Scientist: The target is PRVXT_001373, a UPF0102 protein from Proteinivorax, or possibly one domain of it. The site spans a helical face and neighbouring strands and loops.

The target sequence is MNNQQLARYGEKLAVEFLMSNGLKIIEVNYRCKLGEIDIIAREKGVIVFCEVKTRKNKNIVHPFSSITTKKLYTISKVAHFFILTNHLENRDYRIDAIAVYFEKENPRIKWIKNCTY

The starting minibinder is MSVLEHFLRNAPNEAEAQRLVKLAVANILGIPDPNSVTFTKEEVREAMEREGVDPELAERFLRRYR

How do they meet?

Colleague: All structures and binding outcomes here are computed predictions, not measurements. Binder helices 1 and 2 cover target Lys12, Val15, Glu16 and Met19, while the binder's Met1 backbone hydrogen-bonds to target Glu27 and Val28. Each variant is built on the best design so far, the incumbent, and compared with it.

Scientist: What does Asn10→Thr + Pro12→Glu + Lys41→Glu do?

Colleague: It is predicted to bind much more tightly and becomes the incumbent. In helix 1, Thr10 rests against target Lys12, which asparagine only grazed. Loop residue Glu12 gains contact with target Tyr9, while Glu41 stays off the interface. Closer packing may help, but no edit is isolated.

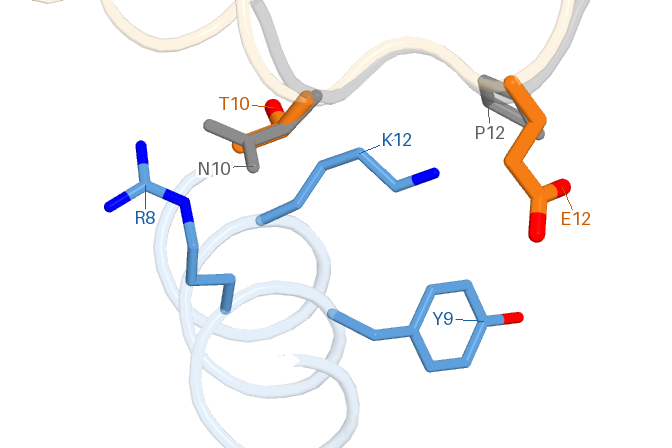
Asn10→Thr + Pro12→Glu near target Arg8, Tyr9 and Lys12, with old side chains gray, new ones orange and target residues blue. The close-ups each come from a single predicted structure, whose polar contacts are dashed; only those that persist from model to model count as bonds in the text.

Scientist: And Leu23→Ile + Ile28→Ala?

Colleague: That is a far poorer predicted binder, with no reliable placement on the target, so its new contacts are unknown. In the incumbent's helix 2, Leu23 lies against target Met19 and Ile28 skims target Lys24. Reshaping these side chains may spoil the fit.

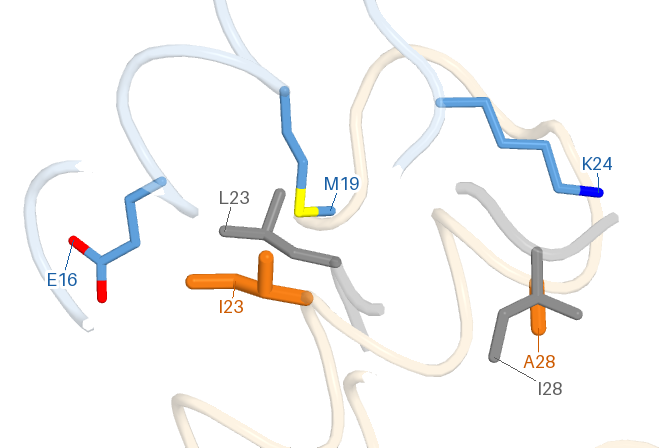
Leu23→Ile + Ile28→Ala beside target Glu16, Met19 and Lys24.

Scientist: What about Arg9→Ala + Arg19→His?

Colleague: Predicted binding is much weaker, and the placement uncertain. Binder Arg9 only brushes target Arg8, but Arg19 forms a salt bridge with target Glu16. Histidine, shorter and mostly neutral, probably cannot replace it.

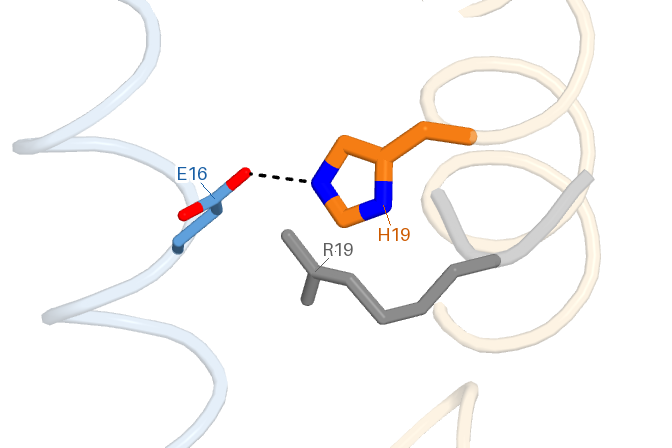
Arg19→His beside target Glu16.

Scientist: Thr10→Asn + Glu12→Pro + Arg60→Glu?

Colleague: It is predicted to bind far more weakly, without a dependable pose. It reverts the residues touching target Lys12 and Tyr9, which suggests they matter, though the edit at noncontacting Arg60 could contribute.

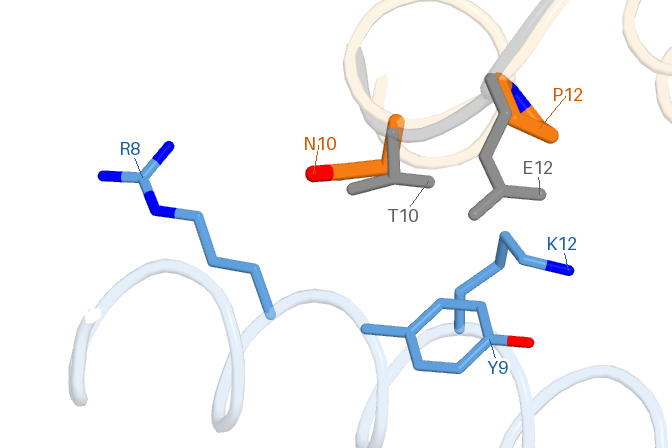
Thr10→Asn + Glu12→Pro near target Arg8, Tyr9 and Lys12.

Scientist: How does Val3→Phe + Glu12→Ala + Asn27→Lys fare?

Colleague: It is a much poorer predicted binder, and its position is unresolved. Binder Asn27 hydrogen-bonds to the backbone of target Leu23 and Ile25, which lysine is unlikely to reproduce. Phenylalanine may also crowd Val3's place against target Met19 and Ile25.

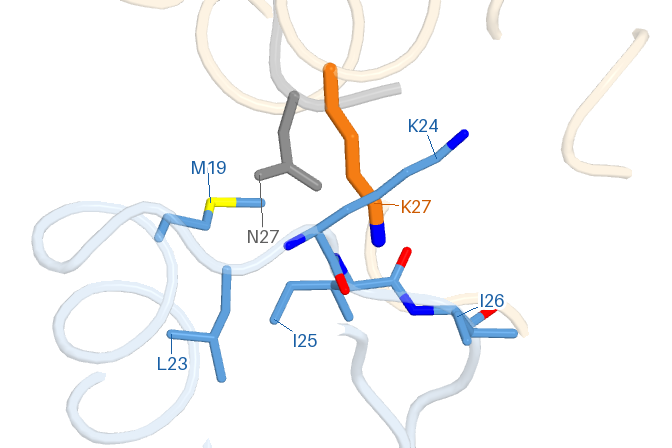
Asn27→Lys, overlaid on the incumbent's pose, near target Met19, Leu23, Lys24 and Ile25.

Scientist: Thr10→Asn + Glu12→Asp + Pro32→Glu?

Colleague: This variant is predicted to bind much more weakly. Asn10 makes a backbone hydrogen bond to target Lys12 and Asp12 a salt bridge with it, replacing the packing against that lysine and target Tyr9. Glu32 makes no lasting contact. New polar bonds apparently guarantee no gain.

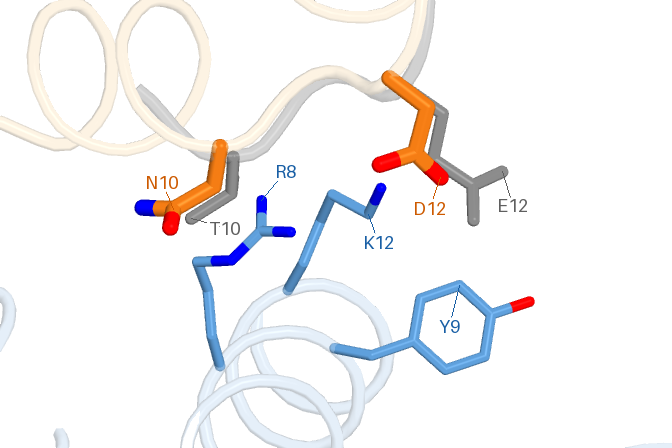
Thr10→Asn + Glu12→Asp near target Arg8, Tyr9 and Lys12.

Scientist: What of Leu4→Ile + His6→Tyr + Val21→Met?

Colleague: Predicted binding is essentially unchanged, so the incumbent stays. Tyr6 keeps histidine's contacts with target Glu11, Lys12 and Val28, adding hydrogen bonds to Glu11 and the Lys12 backbone. Binder Thr10 gains a backbone hydrogen bond to that lysine, but Phe7, Thr10 and Leu20 stop packing against it, perhaps offsetting the gains. Ile4 and Met21 are off the interface.

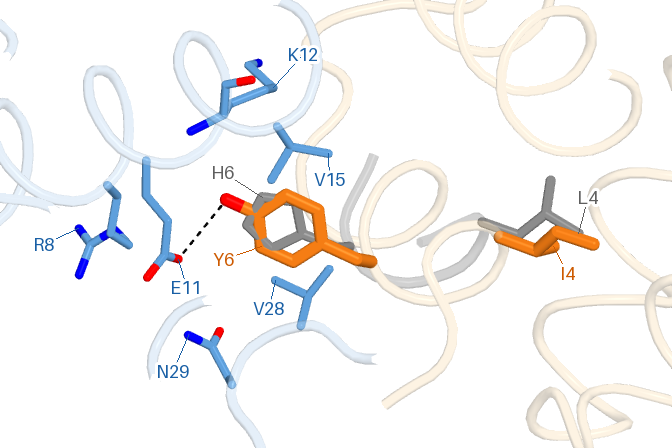
His6→Tyr and Leu4→Ile, with target Glu11, Lys12, Val15 and Val28.

Scientist: Val3→Ile + Arg19→His + Leu20→Glu?

Colleague: It is a far poorer predicted binder and cannot be placed reliably. Besides enlarging Val3 and removing the bridging arginine, it replaces Leu20, which lies against target Lys12 and Glu16, with an acid that target Glu16 could repel.

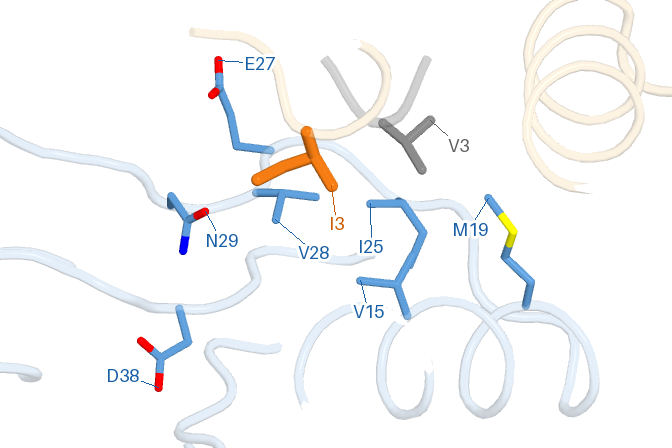
Val3→Ile, overlaid on the incumbent's pose, near target Met19, Ile25 and Val28.

Scientist: And Met1→Asn + Thr10→Glu + Ala11→Asp?

Colleague: Much weaker binding is predicted, with an uncertain pose. Met1 bonds through its backbone, so its side chain's role is unclear. Binder Thr10 and Ala11 border target Lys12, yet acids there fail to rescue the variant, despite their complementary charge.

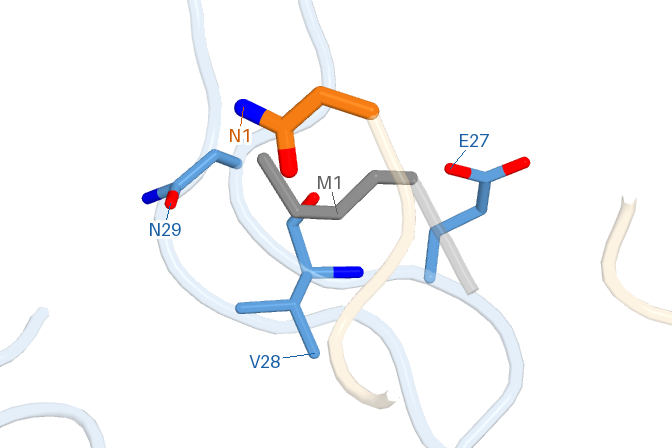
Met1→Asn, overlaid on the incumbent's pose, beside target Glu27, Val28 and Asn29.

Scientist: Glu16→Tyr + Arg19→Gln + Ile28→Val?

Colleague: It is predicted to bind far more weakly, with no trustworthy placement. In the incumbent, binder Glu16 pairs with target Lys12, and binder Arg19 with target Glu16. Neutral replacements cannot form these salt bridges, which probably outweighs trimming the peripheral Ile28.

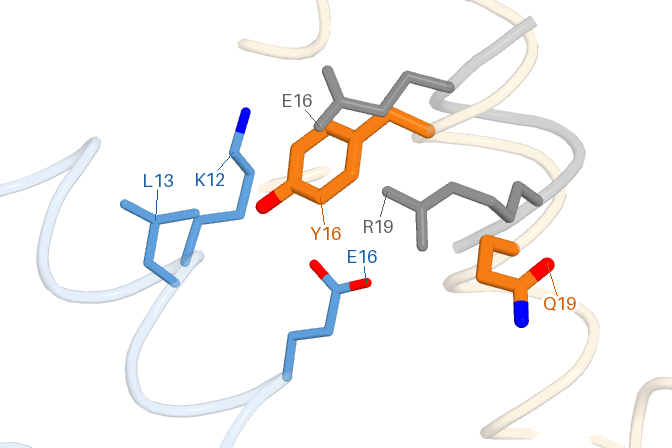
Glu16→Tyr + Arg19→Gln, overlaid on the incumbent's pose, near target Lys12, Leu13 and Glu16.

Scientist: What happens with Met1→Leu + Glu16→Asn + Leu23→Gly?

Colleague: The result is a much poorer predicted binder, its pose unsettled. Asparagine lacks the charge to pair with target Lys12, while glycine removes the side chain covering target Met19 and may destabilize helix 2.

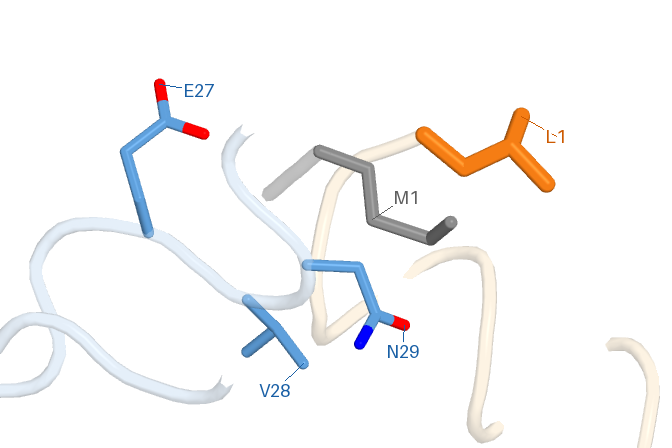
Met1→Leu, overlaid on the incumbent's pose, beside target Glu27, Val28 and Asn29.

Scientist: Glu12→Phe + Glu16→Lys + Ala24→Lys?

Colleague: Predicted binding weakens sharply, and no clear pose emerges. Binder Lys16 would face target Lys12, plausibly turning attraction into repulsion. The other edits put bulkier groups near target Tyr9 and Met19.

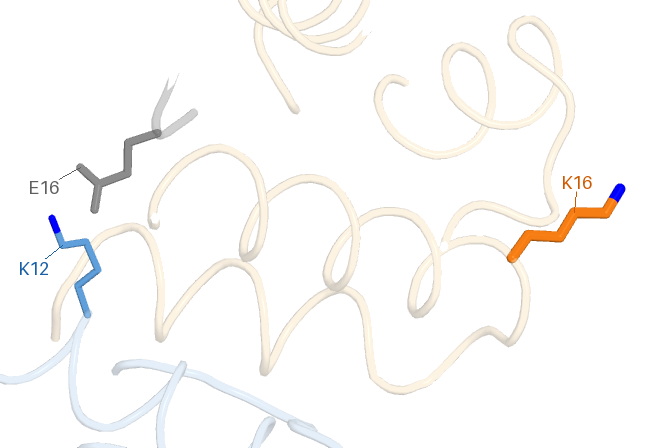
Glu16→Lys, overlaid on the incumbent's pose, beside target Lys12.

Scientist: How about Leu23→Gln + Ile28→Leu?

Colleague: It is predicted to bind much more weakly, with doubtful placement. Polar glutamine probably suits the greasy target Met19 less than leucine does, though the swap beside target Lys24 may share responsibility.

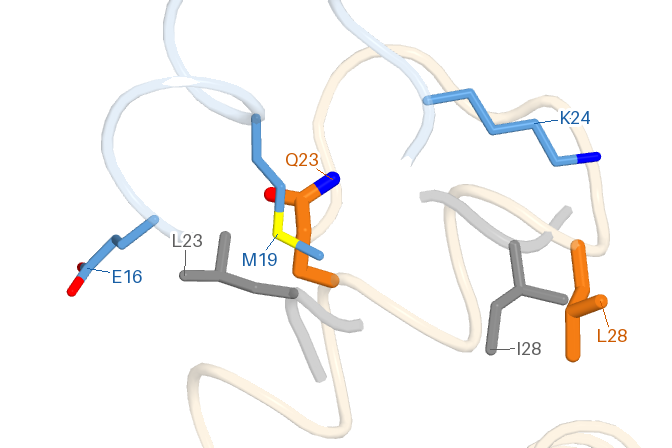
Leu23→Gln + Ile28→Leu, overlaid on the incumbent's pose, near target Glu16, Met19 and Lys24.

Scientist: Met1→Phe + Leu23→Val?

Colleague: This is a far poorer predicted binder, also lacking a reliable pose. Valine is hydrophobic but may not reach target Met19, and it favors helices less than leucine. The effect of phenylalanine beside the target strand cannot be separated out.

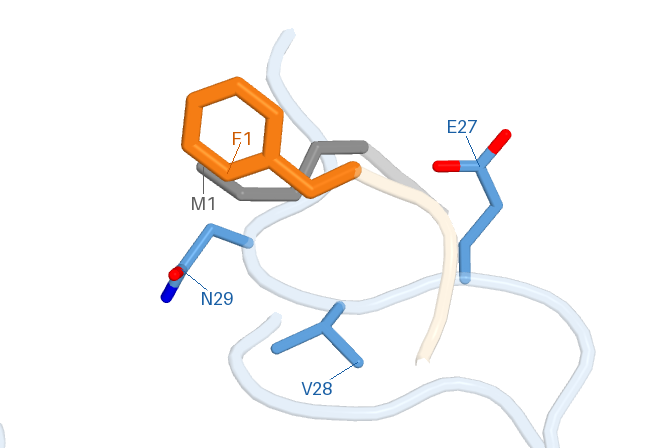
Met1→Phe beside target Glu27, Val28 and Asn29.

Scientist: Val3→Thr + Phe7→Leu + Leu20→Glu?

Colleague: It is predicted to bind far more weakly, in no dependable orientation. Binder Phe7 spans target Lys12, Val15 and Met19. Shrinking it while making positions 3 and 20 polar likely erodes the hydrophobic heart of the interface.

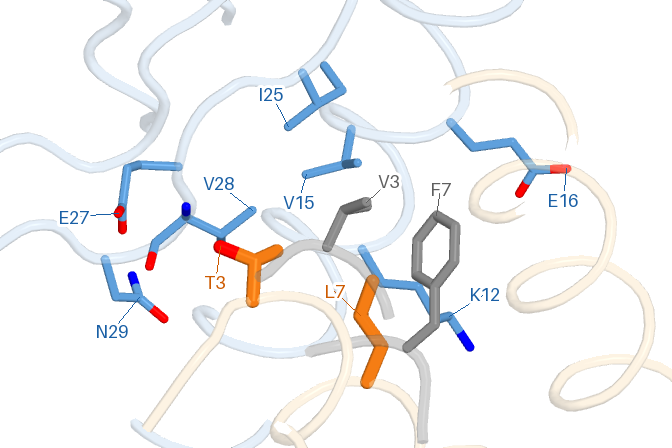
Phe7→Leu and Val3→Thr, overlaid on the incumbent's pose, near target Lys12, Val15 and Ile25.

Scientist: And Glu16→Val + Arg19→Phe?

Colleague: That makes a much poorer predicted binder, with its placement in doubt. Both salt-bridging residues become hydrophobic, presumably leaving target Lys12 and Glu16 without charged partners.

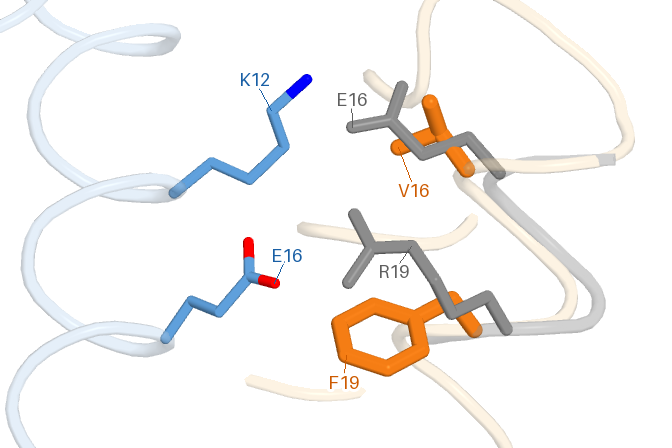
Glu16→Val + Arg19→Phe, overlaid on the incumbent's pose, near target Lys12 and Glu16.

Scientist: His6→Tyr + Asn35→Gly?

Colleague: It is predicted to bind more tightly and becomes the incumbent. Tyr6 again hydrogen-bonds to target Glu11 and the Lys12 backbone, and now also reaches target Val15. Binder Thr10 trades packing on that lysine for a backbone hydrogen bond, and Leu20 loses contact with it. Loop residue Gly35 stays off the interface. The larger ring plausibly helps, but the earlier Tyr6 variant only tied, so the accompanying edits seem to matter.

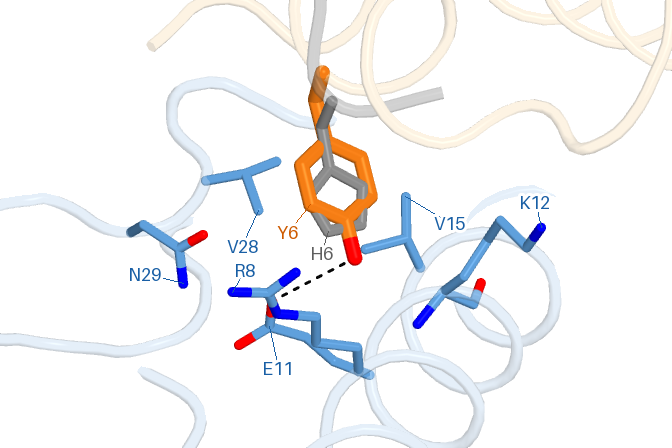
His6→Tyr among target Glu11, Lys12, Val15 and Val28.

Scientist: Val3→Ala + Glu12→Asp?

Colleague: It is a poorer predicted binder. Ala3 still touches target Ile25, though with less hydrophobic surface. Asp12 forms a salt bridge with target Lys12, which glutamate only skimmed, while binder Asn27 loses contact with target Lys24. The bridge apparently does not make up for the thinner packing.

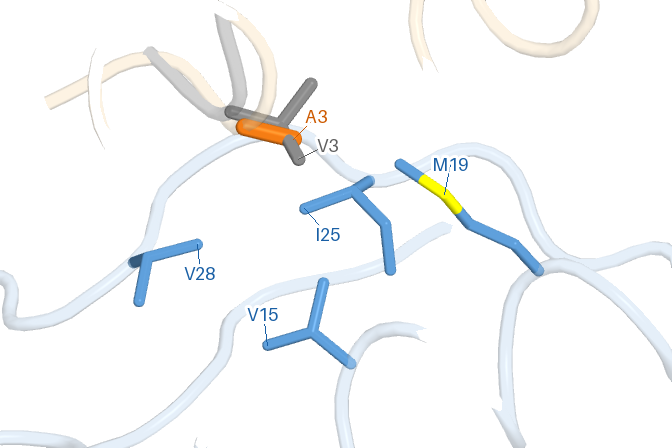
Val3→Ala near target Val15, Met19, Ile25 and Val28.

Scientist: Which design is best overall?

Colleague: The one carrying His6→Tyr + Asn10→Thr + Pro12→Glu + Asn35→Gly + Lys41→Glu. It is predicted to bind much more tightly than the start, with a confidently modelled interface.

Its sequence is MSVLEYFLRTAENEAEAQRLVKLAVANILGIPDPGSVTFTEEEVREAMEREGVDPELAERFLRRYR

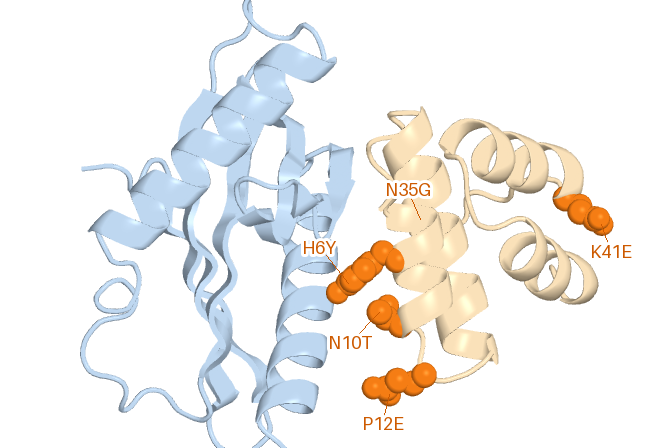
The final complex, with the target pale blue, the binder pale orange and side chains differing from the start as orange spheres.

Scientist: So what does this target want?

Colleague: The predictions favor a hydrophobic patch bordered by matched charges. Binder Phe7 covers target Val15 and Met19, Val3 meets Ile25, and Leu20 rests on target Glu16. Binder Glu16 and Arg19 pair with target Lys12 and Glu16, respectively. Tyr6 offers a ring and a hydrogen bond to target Glu11, Asn27 a short amide for the target backbone, and Met1 backbone bonds to the strand. Binder Thr10, Glu12 and Leu23 also appear worth keeping.

The predictions disfavor removing or reversing the paired charges, shrinking the hydrophobic residues or making them polar, and shortening Glu12 to gain a salt bridge. Since every variant combines edits, these preferences remain inferences for any single position.